Side-chain replacements in a minibinder against a PRC-barrel domain-containing protein

The starting design is a 74-residue minibinder whose three helices all rest against the target, a PRC-barrel domain-containing protein from Bacilli. All structures and binding effects described here are computed, not measured.

Target sequence: MRFSDIQRKEIIEAGNGRFLGFVLDAVLSEETGLIEAFVVSEPKRFFQFSQSDNDTMKIRIEDILVVGKDVILVKAR

Starting design: MSAAEQFADHIQKFAIPGGSASDEKRAVLAQMFTDYMVRLNEIRANNSDPKEAYRMRLELKKRLLDMALDVLEQ

Folding the sequences together gives this model.
Amino acid sequence: MRFSDIQRKEIIEAGNGRFLGFVLDAVLSEETGLIEAFVVSEPKRFFQFSQSDNDTMKIRIEDILVVGKDVILVKAR
Amino acid sequence: MSAAEQFADHIQKFAIPGGSASDEKRAVLAQMFTDYMVRLNEIRANNSDPKEAYRMRLELKKRLLDMALDVLEQ
């Protein structure tokens, strides 16, 4: 499995099935070696002017419930 | 515990589907992180162009994660 394979999976919020986006990057701590979070890109909805940082969200690794073949399921709350 | 050892333990949790890493896999993963840090520091030391340095570090991170995930599937 490649990291690009992870980037192709849909990030789905548990409980409500909401599609959150795709993985752009991983936050890897140089100090601890821990993967702290995935940076997830939201799909575009309406064009609403926002900063590029506002177009992404961070999903902490402890909030990942399942890494499936096509889907990564994450904690709803 | 070293950052390399923490990386080895942590990445196993991420790649979970029934994976428990052997001592050999843990050692390989820890070495991969150590090599990654060496290369990361080399890129920083040669940082003539911030955009290229960023791209190189990102590519290096992706390579580390790809190799680590491949080890966990053995």
């Amino acid at each position: 499995m490649r990291f690009s394979d992870i980037q192709r999976k849909e990030i789905i919020e548990a409980g409500n099935g909401r599609f959150l986006g795709f993985v752009l990057d991983a936050v890897l701590s140089e100090e601890t070696g821990l993967i702290e979070a995935f940076v997830v890109s939201e799909p575009k909805r309406f064009f609403q002017f926002s900063q590029s940082d506002n177009d992404t969200m961070k999903i902490r690794i402890e909030d990942i419930l399942v890494v499936g073949k096509d889907v990564i399921l994450v904690k709803a709350r | 515990m070293s950052a390399a050892e923490q990386f080895a333990d942590h990445i196993q949790k991420f790649a979970i589907p029934g994976g428990s890493a052997s001592d050999e896999k843990r050692a390989v993963l820890a070495q991969m992180f150590t090599d990654y840090m060496v290369r990361l520091n080399e890129i920083r030391a040669n940082n003539s162009d911030p955009k290229e340095a960023y791209r190189m570090r990102l590519e290096l991170k992706k390579r580390l994660l790809d190799m680590a995930l491949d080890v966990l599937e053995q």

Helix 1 of the binder follows the target's Thr32 to Ile35 loop. Helix 2 covers target Leu28 and Glu30, while helix 3 runs from target Asp25 to the N-terminal Met1, Arg2 and Phe3. This design is the first running best.

(1) Computed against the starting design, F33L/D66E is strongly negative for binding. Binder Phe33 normally lies against target Leu28 and Gly33, and binder Asp66 hydrogen-bonds to the backbone of target Phe3. A smaller leucine or a longer glutamate could disturb this fit, but the mutant cannot be placed reliably, so its contacts are unknown. Neither replacement is kept.

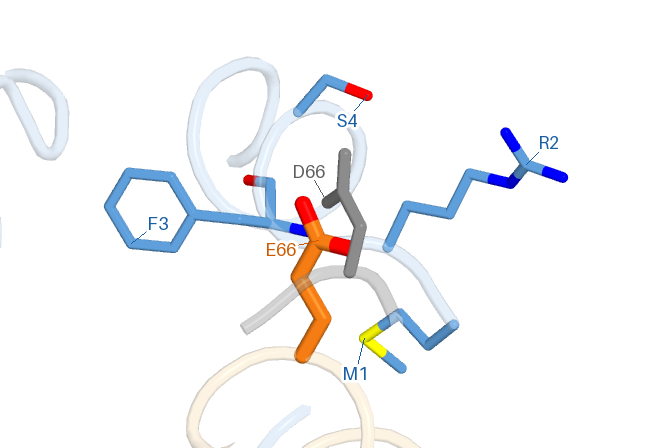
D66E, with the old side chain in gray, the new one in orange and target Met1, Arg2, Phe3 and Ser4 in blue. These views use one predicted model apiece and draw its polar contacts as dashes; the text goes by what most predictions agree on, which may be fewer bonds.

(2) For the H10S/L58R mutant, the interface is predicted to bind better. In helix 3, Leu58 only grazes target Asp25, whereas Arg58 forms a salt bridge with it. In helix 1, Ser10 preserves the histidine's packing and its hydrogen bond to the backbone of target Ile35, and binder Ile11 and Lys13 now reach target Ile35 and Ile61, respectively. Charge pairing and a closer fit may both contribute. This becomes the running best.

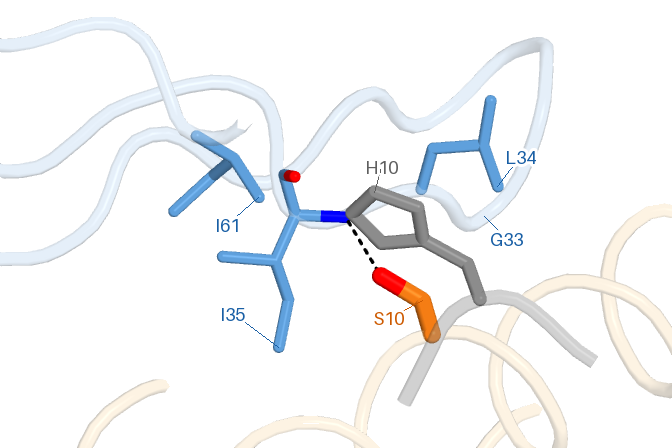
H10S beside target Gly33, Leu34, Ile35 and Ile61.

(3) With S48P/K62F/D70E, the binder's modelled hold on the target tightens. Two marginal helix 3 positions join the interface: Phe62 lies against target Phe3 and Asp25, and the longer Glu70 forms a salt bridge with target Arg2. Binder loop residue 48 has no lasting contact in either form. Aromatic packing and charge pairing are both plausible causes, and all three replacements are carried forward.

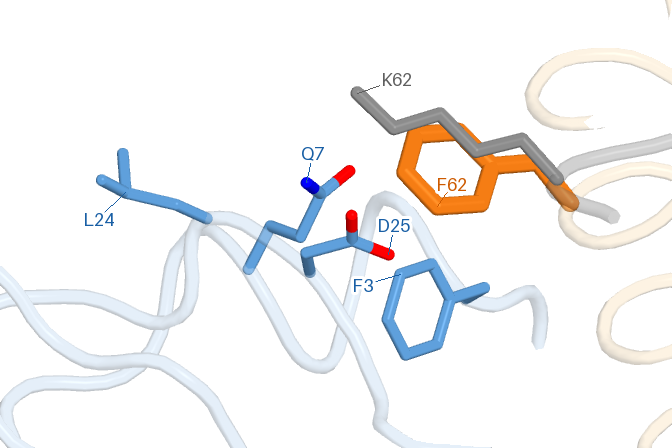
K62F beside target Phe3, Gln7, Leu24 and Asp25.

(4) Carrying F14Y/L40E, the binder is expected to bind far worse than the running best. Binder Phe14 sits among target Ile6, Ile35, Phe38 and Ile61, a nonpolar patch that may accept a hydroxyl poorly; tyrosine keeps only the Ile6 and Phe38 contacts. In helix 2, Glu40 puts a like charge beside target Glu30, where leucine had packed. Binder Arg58 also loses its salt bridge. The mutant is dropped.

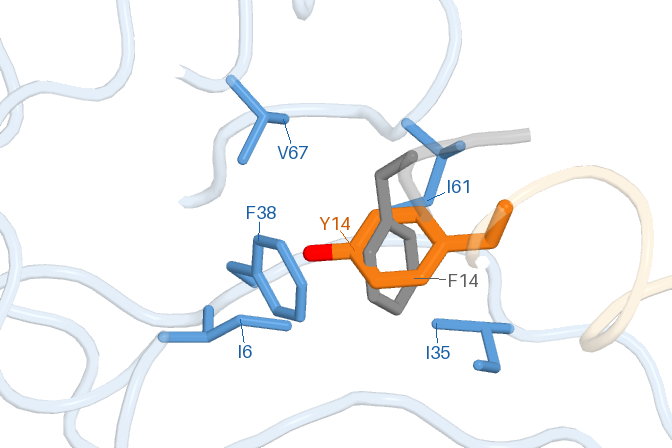
F14Y among target Ile6, Ile35, Phe38, Ile61 and Val67.

(5) Prediction places F33Y/F62S/L69A far below the running best. Binder Tyr33 retains its packing and adds a hydrogen bond to the backbone of target Glu30. However, the small Ser62 and Ala69 give up most of their predecessors' contact with target Met1, Arg2 and Phe3. The lost nonpolar cover probably outweighs the new bond, and the running best stands.

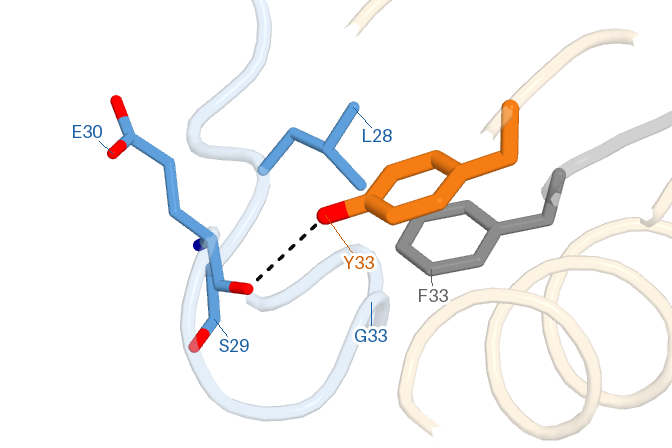
F33Y beside target Leu28, Ser29, Glu30 and Gly33.

(6) Computed against the running best, Q6N/E73D is positive for binding. Each replacement shortens a side chain while preserving its chemistry. Binder Asn6 still hydrogen-bonds to the backbone of target Thr32, while its packing shifts from target Thr32 and Leu34 to Gly33 and Leu34. Binder Asp73 still bonds to the backbone of target Met1. Shorter side chains may sacrifice less freedom in making the same bonds. Both are retained.

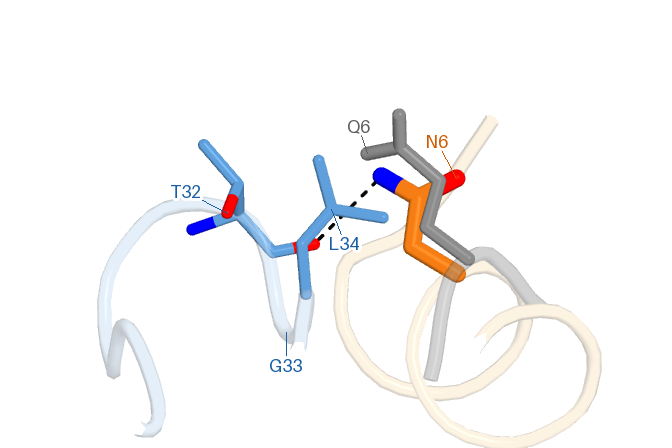
Q6N beside target Thr32, Gly33 and Leu34.

(7) For the M1P mutant, predicted binding is essentially no different. The binder's first residue makes no persistent contact with the target as either methionine or proline, and methionine stays.

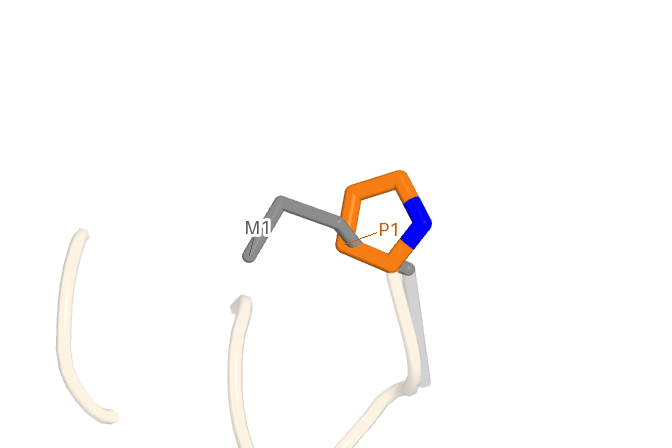
M1P, with no target residue near enough to draw.

(8) With S2Y/D66Y, the predicted hold loosens sharply. In the running best, binder Asp66 pairs with target Arg2 and hydrogen-bonds to the backbone of target Phe3. Tyrosine rests against target Phe3 and Ser4 but makes neither polar interaction, a plausible source of the loss. Binder residue 2 also gives up a faint contact with target Thr32, and binder Leu69 leaves target Met1. Neither replacement is adopted.

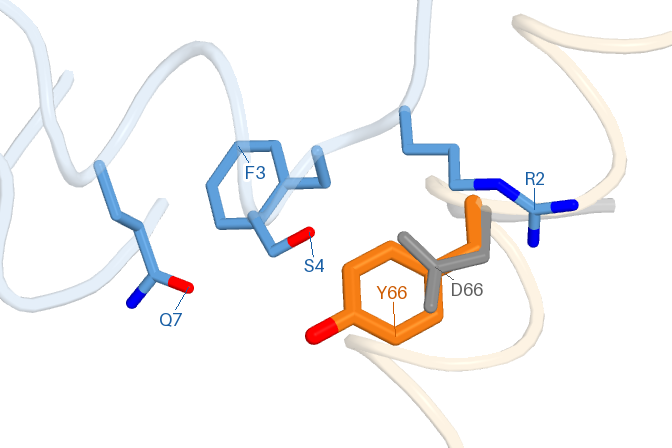
D66Y beside target Arg2, Phe3, Ser4 and Gln7.

(9) Carrying K13N, the binder is predicted to bind better than the running best. In this background, neither lysine nor asparagine at this helix 1 position touches the target consistently, so direct contacts do not explain the gain. The neighbouring binder Phe14 newly reaches target Val67, suggesting an indirect effect. Asn13 is carried forward.

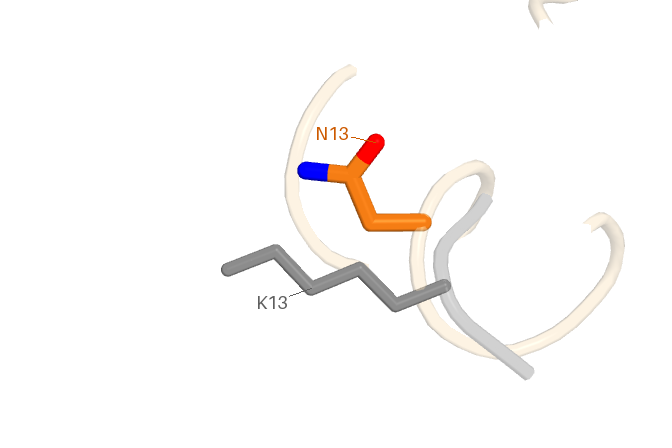
K13N, with no target residue close enough to show.

(10) Modelling places R58N/K61R far below the running best. Binder Arg58 makes a salt bridge with target Asp25 and a hydrogen bond to the backbone of target Leu24; the short, neutral asparagine makes neither. Binder Arg61 reproduces the lysine's contacts with target Asp25, Ala26 and Leu28. The contacts thus point toward position 58, although the replacements are not separated. Both are discarded.

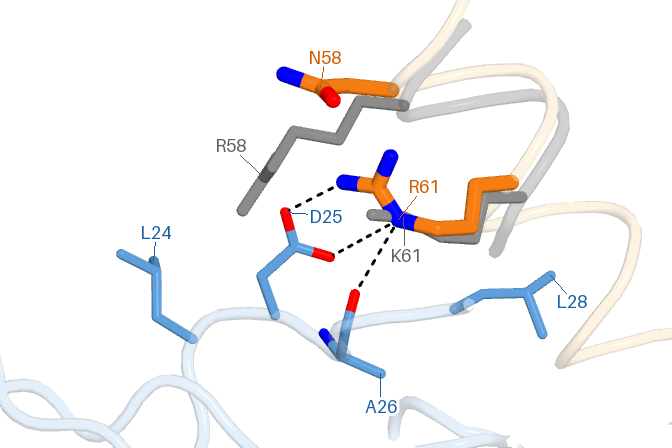
K61R and R58N beside target Leu24, Asp25, Ala26 and Leu28.

(11) Computed against the running best, Q12N/L69F is negative for binding. Binder residue 12 stays off the interface. In helix 3, Phe69 keeps the leucine's contacts and adds target Ile6, but in helix 1, Ser10 and Ile11 lose their packing against target Leu34 and Ile35, respectively. The larger ring may shift how the binder sits. The running best is unchanged.

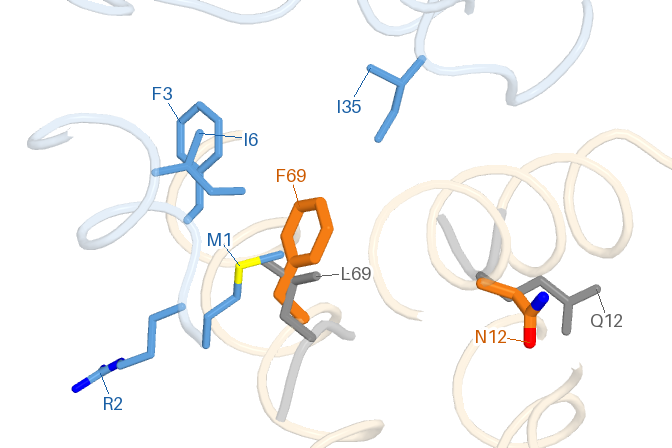
L69F and Q12N, shown with target Met1, Arg2, Phe3, Ile6 and Ile35.

(12) For the S2T/L69F mutant, the modelled interface binds worse. Binder Thr2, like serine, only brushes target Thr32. Binder Phe69 again reaches target Ile6 while binder Ile11 parts from target Ile35. The repetition suggests that bulk at position 69 costs fit elsewhere, though L69F is not tested alone. This mutant is also set aside.

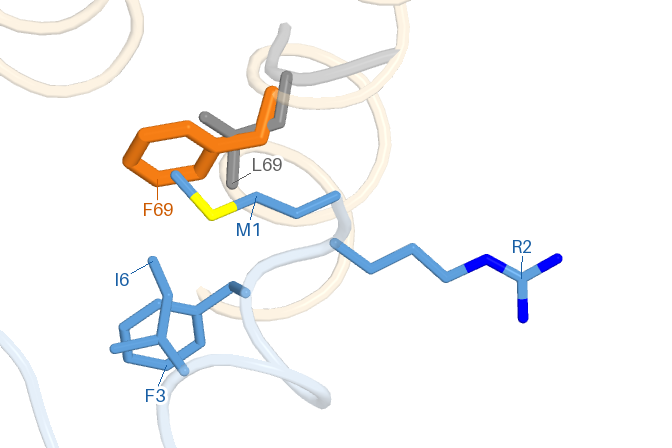
L69F beside target Met1, Arg2, Phe3 and Ile6.

(13) With S10Y/M37N, the computed hold loosens greatly. Binder Tyr10 still lies against the target loop but lacks the serine's hydrogen bond to the backbone of target Ile35, and the backbone bond between binder Phe7 and target Gly33 disappears. Since histidine also bonded from position 10, geometry may matter as well as size. In helix 2, Asn37 scarcely reaches target Glu30, against which methionine had packed. Neither replacement is kept.

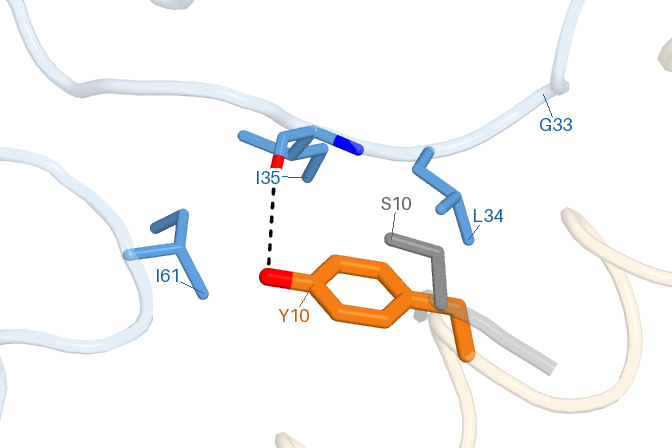
S10Y beside target Gly33, Leu34, Ile35 and Ile61.

(14) Carrying F14Y/F62M, the binder is expected to bind much worse than the running best. Binder Tyr14 leaves target Ile6, Phe38 and Val67 for target Ile61 alone, whereas binder Met62 keeps the phenylalanine's partners. As in mutant 4, the hydroxyl seems ill suited to the nonpolar patch, although a second replacement could contribute each time. The running best stands.

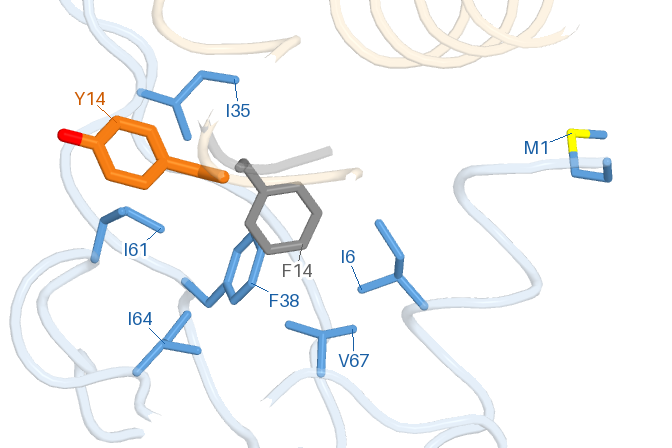
F14Y among target residues including Ile6, Phe38, Ile61 and Val67.

(15) Prediction places F33W/Y54A about level with the running best. Binder Trp33 still covers target Leu28 and Gly33 and extends to target Glu30, while binder Ala54 loses only a glancing contact with target Asp25. Position 33 appears to have room for a larger ring, unless opposing effects cancel. The mutant is not adopted.

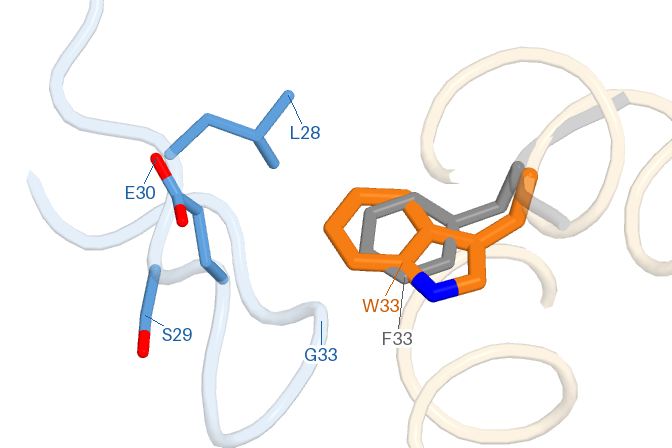
F33W beside target Leu28, Ser29, Glu30 and Gly33.

(16) Computed against the running best, F62K is negative for binding. The restored binder lysine touches target Phe3 but loses the packing against target Asp25 and, despite its charge, forms no salt bridge there. This single replacement shows a predicted preference for phenylalanine, probably because its ring offers a broader nonpolar surface. Phe62 stays.

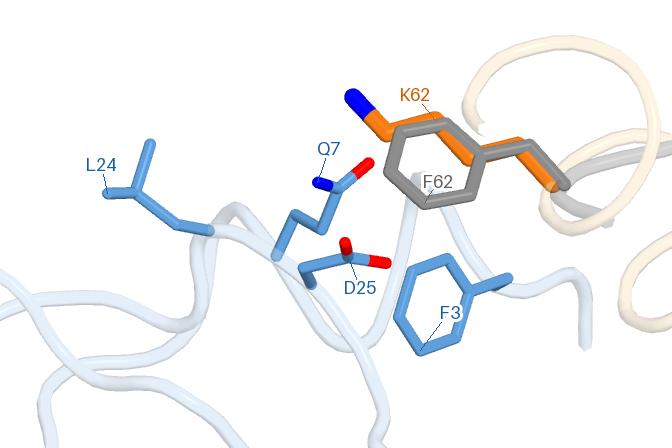
F62K beside target Phe3, Gln7, Leu24 and Asp25.

(17) For the R58E/L69Q mutant, predicted binding is far worse. No reliable bound arrangement emerges, so only the former contacts offer clues. Binder Glu58 would face target Asp25 with a like charge, and binder Gln69 would bring a polar amide to where leucine covers target Met1, Arg2 and Phe3. Both replacements are dropped.

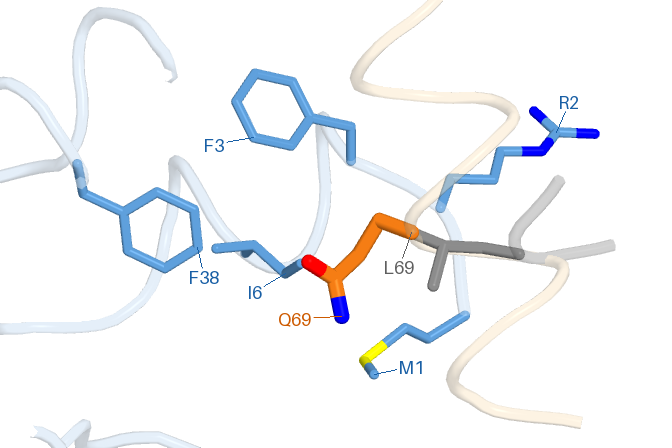
L69Q, with the mutant laid onto the earlier design's pose, beside target Met1, Arg2, Phe3, Ile6 and Phe38.

The overall best is mutant 9, which carries Q6N/H10S/K13N/S48P/L58R/K62F/D70E/E73D and is predicted to bind far better than the start, with a confidently modelled interface.

Final design: MSAAENFADSIQNFAIPGGSASDEKRAVLAQMFTDYMVRLNEIRANNPDPKEAYRMRRELKFRLLDMALEVLDQ

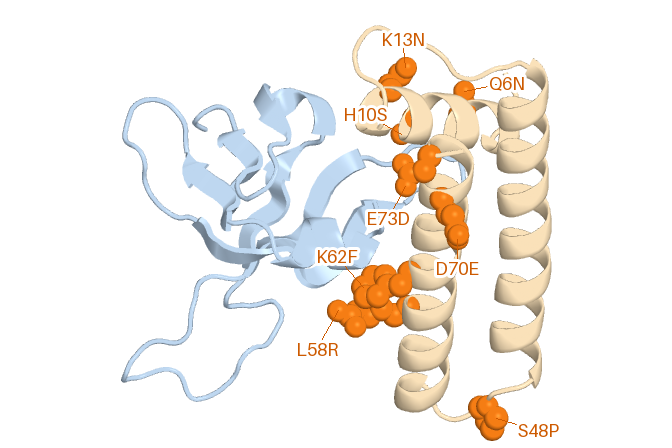
The final complex, with the target pale blue, the binder pale orange and side chains that differ from the start as orange spheres.

Against this target, the predictions favor compact polar residues in helix 1, Asn6 and Ser10, that bond to the backbone of the target's Thr32 to Ile35 loop, with binder Phe7 and Ile11 packed alongside and Phe14 in the nonpolar patch. They also favor Asn13, despite its lack of direct contact. Helix 2 supplies an aromatic ring at position 33 over target Leu28, and sets Met37, Leu40 and Arg44 around target Glu30. In helix 3, the favored pattern is positive charge at 58 and 61 for target Asp25, nonpolar Phe62, Leu65 and Leu69 around target Phe3, and acidic residues at 66, 70 and 73 near the target's N-terminus. Judging mostly from combined replacements, the predictions disfavor acids facing target Asp25 or Glu30, tyrosine at binder positions 10, 14 or 66, and smaller, more polar or bulkier substitutes for binder Leu69.